Researcher: The target is a BLUF domain-containing protein: MDDLYALVYVSEAVSPFTEAELDTLLEVSRAYNRRLGVTGFLAYEDPVAEERPGTFVQRIEGPRDAVRDVFEQRILPATRHVNVEVKMEGAIRQRTFGDWTMAFQRRAADDPEGFDHLVDRLGPPPA

The starting design is a 75-residue minibinder: MKKNLEKFLVKDPLDGKLYPALKIGETEDIYILLAEIIVNGKIKYTVVKFGKKDKNVLQMTSVTKKKFEELLAKA

Here is the predicted structure of the unmutated complex.
Amino acid sequence: MDDLYALVYVSEAVSPFTEAELDTLLEVSRAYNRRLGVTGFLAYEDPVAEERPGTFVQRIEGPRDAVRDVFEQRILPATRHVNVEVKMEGAIRQRTFGDWTMAFQRRAADDPEGFDHLVDRLGPPPA
Amino acid sequence: MKKNLEKFLVKDPLDGKLYPALKIGETEDIYILLAEIIVNGKIKYTVVKFGKKDKNVLQMTSVTKKKFEELLAKA
Repeated sequence: MDDLYALVYVSEAVSPFTEAELDTLLEVSRAYNRRLGVTGFLAYEDPVAEERPGTFVQRIEGPRDAVRDVFEQRILPATRHVNVEVKMEGAIRQRTFGDWTMAFQRRAADDPEGFDHLVDRLGPPPA
Repeated sequence: MKKNLEKFLVKDPLDGKLYPALKIGETEDIYILLAEIIVNGKIKYTVVKFGKKDKNVLQMTSVTKKKFEELLAKA
């Protein structure tokens, strides 16, 4: 209960995700997260043709073993993304996204909030 | 000018704030809503999938203002 943990990573999609592929990803991920008591937030930023691949940022929260299980068993081995980079990992006092097994945002590349600022909002350094 | 569409309040997971939203459709499990979200003093136009059982935002998709207005007009 008091051993809450969070992890934030970014990654690059190997190829653009369609809406249907994102729906499938969300369905499977939400079911997995729910069984493990994991909550979080996922964003997918659409690619900019020939300039930037699609990108993911995700925060996952829950018991330490559960968060690491999701990361090691689903996120790292997934074949649809590469260049996974952990931006923050550590103990937390409370969940930020506790009302969501996984909230989701699909973003255009020109979203008013830049991707780097979103990453910073999701994973401030530990105090 | 807004139509007299059914109104919702939706919580943006990122800032924890409530925003007005207008229902433009639904499926068996979700309401499809339109919401204007404020980010860094600017308007972000979004299509929202709101879970009927969850009573919460499941997904937000940013769209252009033009697309937002087109969806609103068709509702």

Where do they meet?

Modeller: Binder strand 5 pairs with the target's backbone at F104 and R106, and a binder loop rests against target F41, F97, W100 and L118. The site also includes the target's acidic E19 and D23 and its loop around D111. Every structure and binding outcome here is computed, not measured.

Researcher: The first round replaces binder residues L to F at position 14 and V to A at position 57. Summarise the consequence for binding.

Modeller: Greatly reduced binding is predicted. Binder L14 lies against target F41, F97 and L118, while binder V57 makes a backbone hydrogen bond to target W100. The variant cannot be placed reliably. Phenylalanine may fit the hydrophobic patch poorly, but either replacement could be responsible.

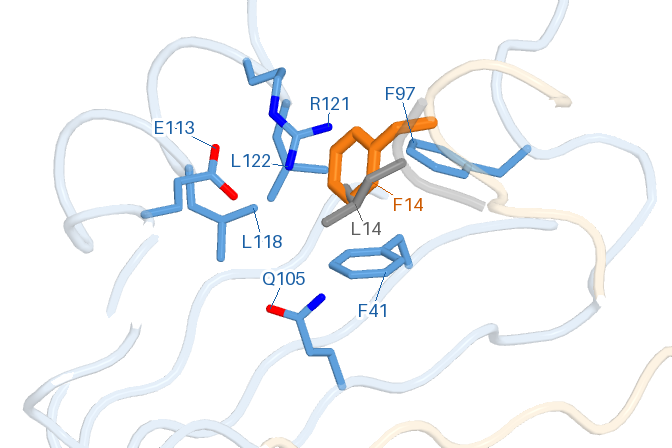
L to F at position 14 near target F41, F97 and L118, with the old side chain gray, the new one orange and target residues blue. These views use one predicted model apiece and draw its polar contacts as dashes; the discussion ignores those that don't recur across predictions.

Researcher: What happens to binding with V to L at position 57 and L to Q at position 58?

Modeller: It likely goes down. On strand 5, L57 loses the bond to target W100 and only grazes target R30. Binder Q58 keeps a backbone bond to R30 and touches W100, but loses the pairing with target F104, which may loosen the strand.

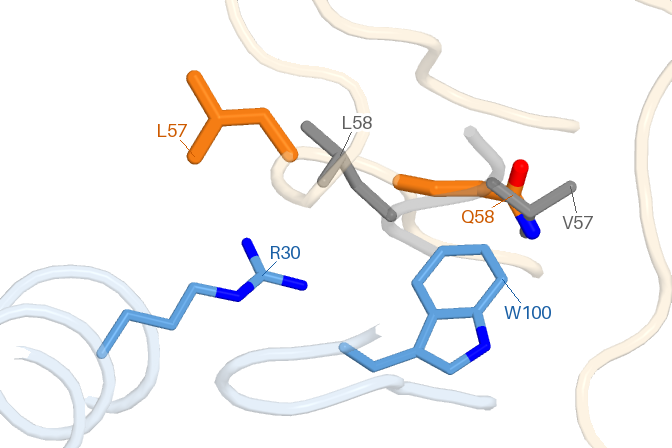
V to L at position 57 and L to Q at position 58, beside target R30 and W100.

Researcher: Tell me whether K to L at position 11 with Q to L at position 59 gains or loses affinity.

Modeller: It loses much of its predicted affinity. Binder K11, on strand 1, forms a salt bridge with target D99 and touches W100, while binder Q59 lies against target F104. No dependable arrangement emerges with the leucines, so the cause is unclear.

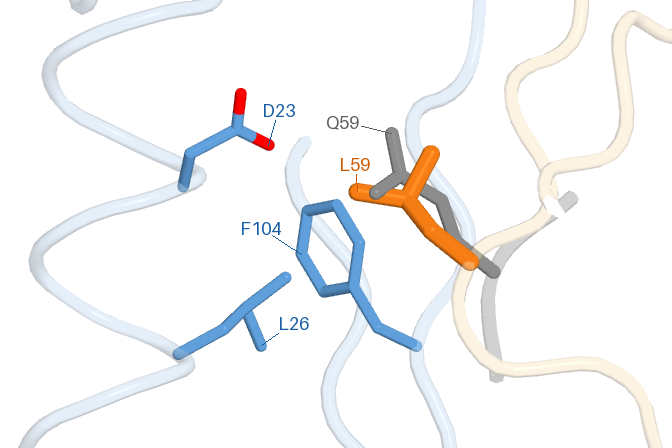
Q to L at position 59, with target D23, L26 and F104.

Researcher: True or false: K to N at position 49 with N to Y at position 56 would impair recognition.

Modeller: True, predicted recognition is badly impaired. Binder K49, on strand 4, forms salt bridges with target E19 and D23, whereas the shorter, neutral N49 makes no lasting contact. Binder Y56 still touches target W100 and adds a hydrogen bond to the D99 backbone. The lost charge pairing probably outweighs that gain.

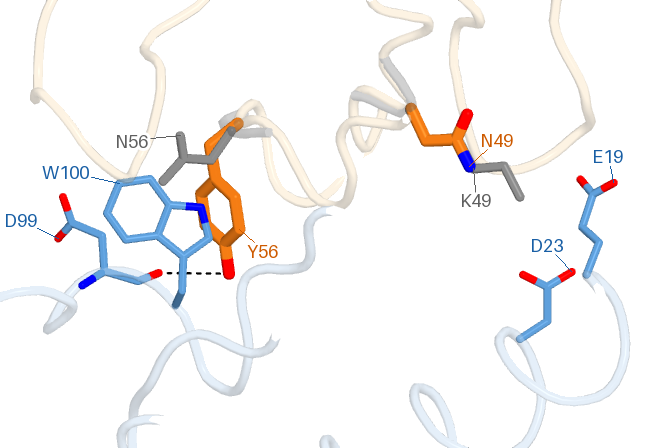
K to N at position 49 and N to Y at position 56, with target E19, D23, D99 and W100.

Researcher: Is K to E at position 11 with T to K at position 61 likely to harm binding?

Modeller: No, it is likely beneficial, and this variant succeeds the starting design as the current lead. Binder E11 stays against target W100 but loses the D99 salt bridge. Binder K61 touches target R106, as threonine did, now bringing like charges together. Neither change explains the gain. New contacts elsewhere may contribute: binder L14 with target Q105, binder V57 with target W100, and a hydrogen bond from binder S62 to target D111. However, binder L58 also loses its pairing with target F104.

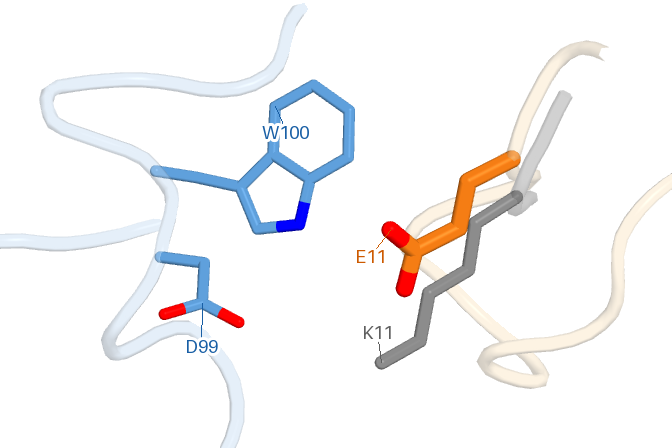
K to E at position 11, beside target D99 and W100.

Researcher: Summarise the effect of K to Q at position 44 with L to M at position 58.

Modeller: Reduced binding is predicted relative to the current lead. Binder K44, on strand 4, hydrogen-bonds to target Q105 and rests against P112. Glutamine trades these for a hydrogen bond to target D111. Binder M58 keeps the backbone bond to target R30, so position 44 seems the likelier cause.

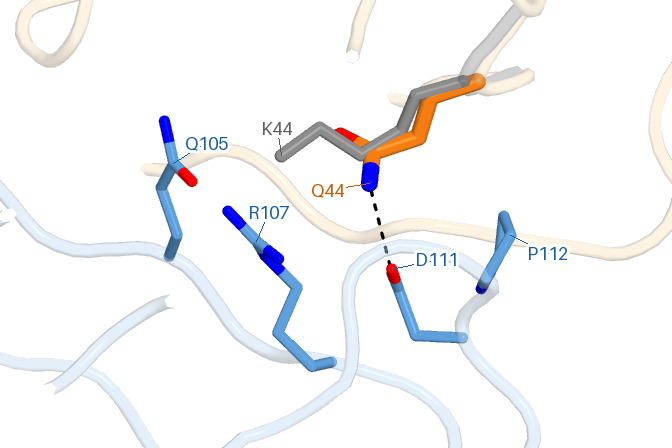
K to Q at position 44, with target Q105, D111 and P112.

Researcher: What happens with N to S at position 56 and Q to T at position 59?

Modeller: Binding likely goes up, and both replacements join the current lead. Binder S56 gives up asparagine's contact with target W100. Binder T59 stays against target F104 but drops glutamine's contacts with D23 and L26. These losses do not explain the improvement, though threonine's preference for strands might help.

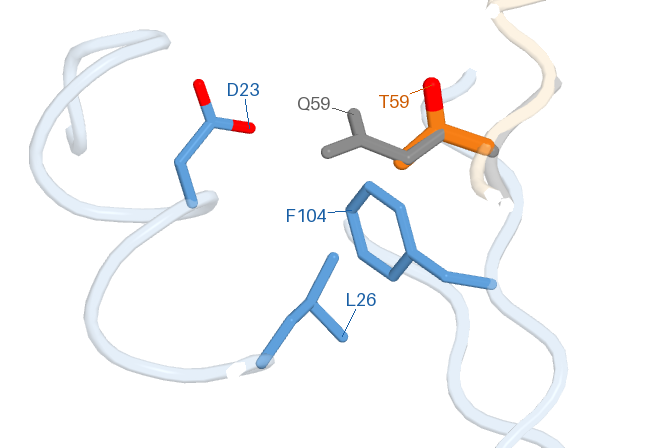
Q to T at position 59, with target D23, L26 and F104.

Researcher: Does L to T at position 18 with S to E at position 62 gain or lose affinity?

Modeller: It loses predicted affinity heavily. Binder E62 keeps serine's backbone bonds but loses the hydrogen bond to target D111 and puts a negative charge near D110 and D111, suggesting repulsion. Binder position 18, on strand 2, has no persistent target contact either way, though it could affect the fold.

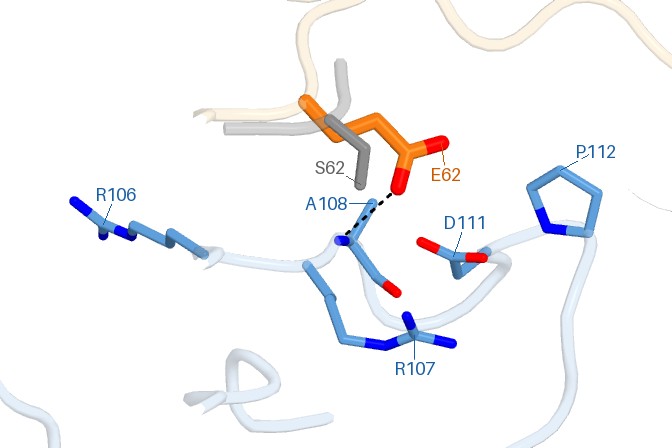
S to E at position 62, near target R106, A108 and D111.

Researcher: True or false: L to M at position 58 with S to I at position 62 would impair recognition.

Modeller: True, and severely so in the prediction. Binder M58 retains the bond to target R30. Binder I62 still pairs with target R106 and now touches R107, but the hydrogen bonds to A108 and D111 disappear. A small polar side chain may suit this spot better.

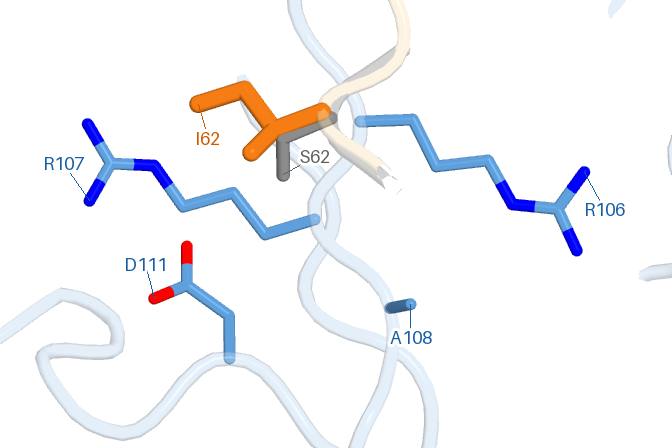
S to I at position 62, near target R106, R107, A108 and D111.

Researcher: Is V to R at position 39 with K to W at position 61 likely to be harmful?

Modeller: Yes, likely very harmful. On strand 3, R39 keeps valine's contact with target E113 and adds a salt bridge, but approaches the positive target R121. Binder W61 still touches target R106, while binder K44 loses its bond to target Q105. Repulsion or bulk could be responsible.

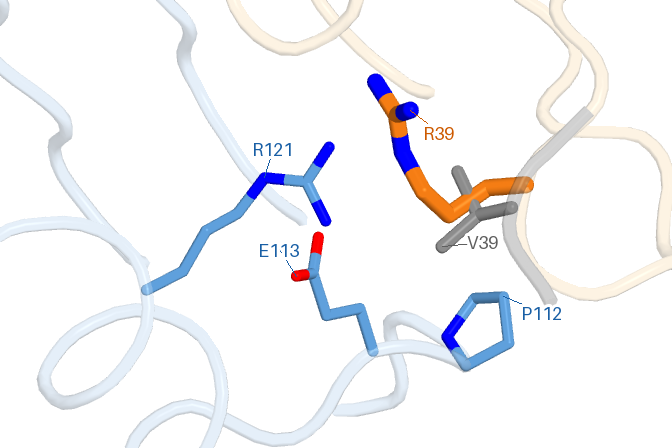
V to R at position 39, with target P112, E113 and R121.

Researcher: Summarise the consequence of D to L at position 12 with L to Q at position 14.

Modeller: Sharply reduced binding is expected. In the current lead, binder D12 hydrogen-bonds to target Q105 and binder L14 occupies the hydrophobic patch. The variant has no trustworthy placement, plausibly because leucine's side chain cannot make that bond and glutamine is too polar for the patch.

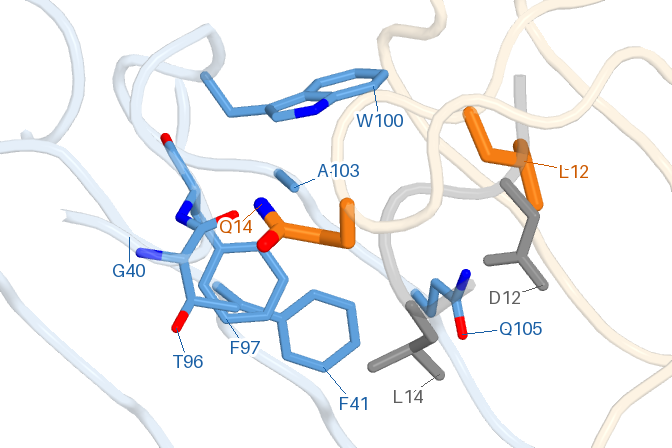
D to L at position 12 and L to Q at position 14, laid onto the earlier design's pose near target F41, F97 and Q105.

Researcher: What happens with D to V at position 12 and K to V at position 44?

Modeller: Binding likely falls steeply. Both original residues hydrogen-bond to target Q105, and in the current lead binder K44 also forms a salt bridge with target D111. Valine side chains can do neither, which may be why no reliable complex is predicted.

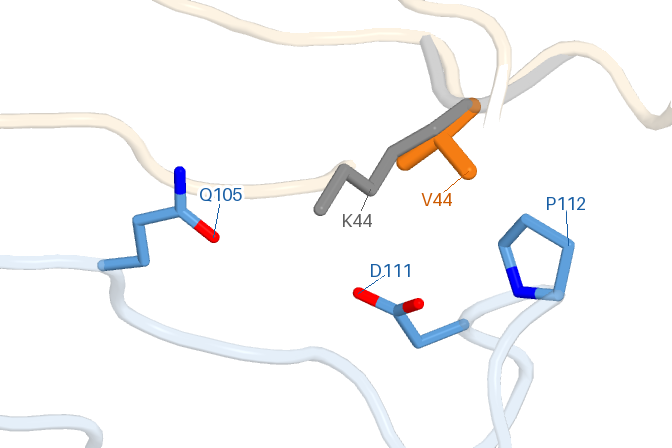
K to V at position 44, laid onto the earlier design's pose near target Q105, D111 and P112.

Researcher: Tell me whether K to G at position 49 with K to H at position 61 gains or loses affinity.

Modeller: It loses a great deal of modelled affinity. Binder H61 remains against target R106, but G49 forfeits the salt bridges to target E19 and D23. This echoes the earlier round at position 49 and suggests that the lysine matters, although neither round isolates it.

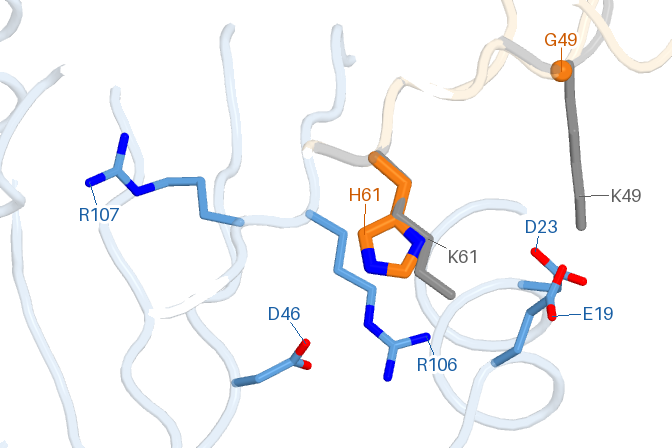
K to G at position 49 and K to H at position 61, with target E19, D23 and R106.

Researcher: True or false: L to I at position 14 with K to F at position 61 would impair recognition.

Modeller: True, computed recognition is far poorer. Binder I14 still meets target F41, F97 and R121 but no longer reaches Q105 or L118, so shape may matter as well as hydrophobicity. Binder F61 keeps the contact with target R106, yet its ring could share the blame.

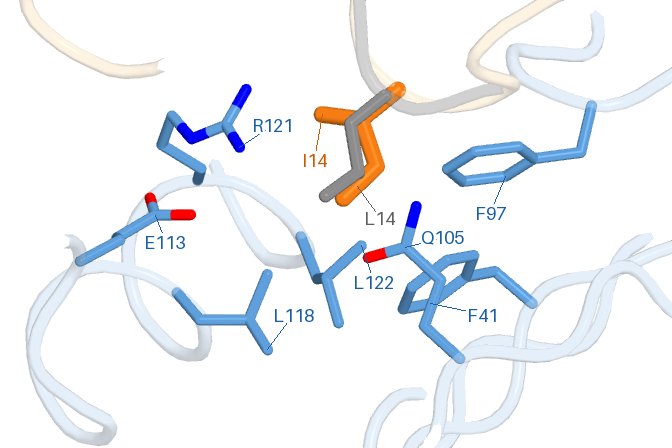
L to I at position 14, with target F41, F97, Q105, L118 and R121.

Researcher: Is P to M at position 13 with L to K at position 14 likely to harm binding?

Modeller: Yes, the predicted harm is large. Binder P13 nestles against target F41, F97, W100 and A103, next to binder L14. The variant's position on the target is uncertain. Losing proline may loosen the loop, and lysine would bring a charge into a largely nonpolar patch.

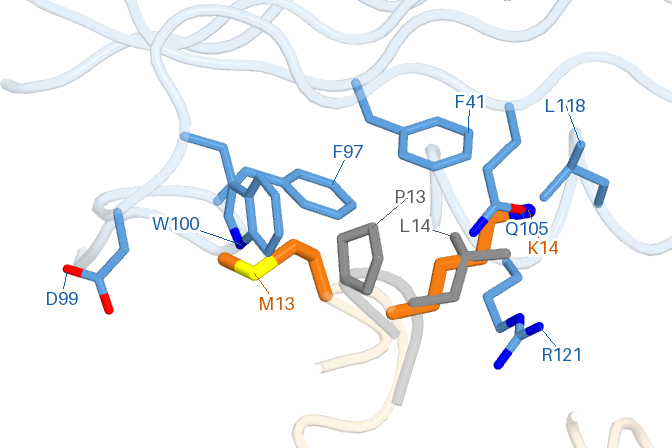
P to M at position 13 and L to K at position 14, laid onto the earlier design's pose near target F41, F97, W100 and L118.

Researcher: Summarise the effect of L to P at position 14 with V to T at position 57.

Modeller: Much weaker binding is predicted, with no convincing bound arrangement. Proline probably cannot fill leucine's place against target F41, F97 and L118, and threonine adds polarity where binder V57 touches target W100. Their effects cannot be separated.

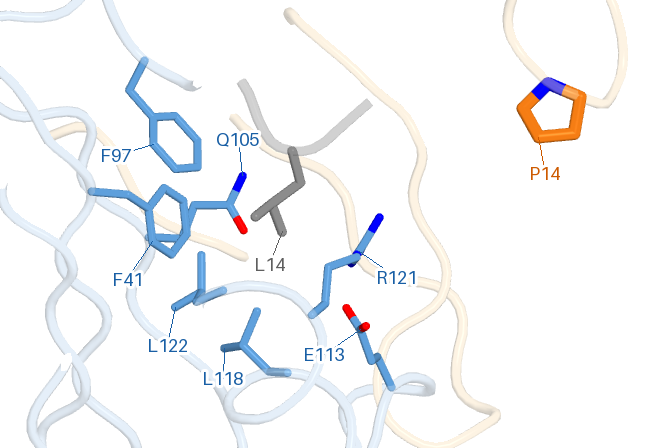
L to P at position 14, laid onto the earlier design's pose near target F41, F97 and L118.

Researcher: Which design is best overall?

Modeller: The current lead, which is predicted to bind far better than the start. It carries K to E at position 11, N to S at position 56, Q to T at position 59 and T to K at position 61: MKKNLEKFLVEDPLDGKLYPALKIGETEDIYILLAEIIVNGKIKYTVVKFGKKDKSVLTMKSVTKKKFEELLAKA

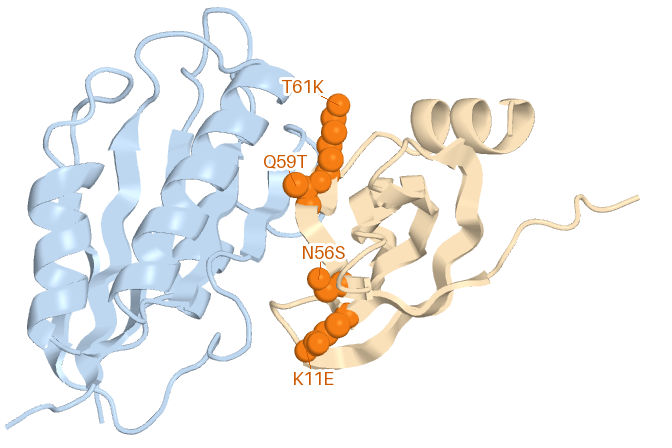
The final complex, with the target pale blue, the binder pale orange and side chains that differ from the start as orange spheres.

Researcher: What does this target want from a binder?

Modeller: The predictions favor proline at 13 and leucine at 14 against the target's patch around F41 and F97, with binder M60 and S62 pairing along the target's strand at F104 and R106. They also favor matched polar partners: lysine at 49 for target E19 and D23, lysine at 44 for target Q105 and D111, aspartate at 12 for Q105, and a small serine at 62 for D111. Binder E11 with K61, and S56 with T59, are favored as pairs.

Every replacement comes with a partner, so lessons about single positions remain inferences. With that caution, the predictions favor avoiding bulk or negative charge at 62, rings at 61, removal of the lysines at 44 and 49, and changes to the shape or polarity of L14.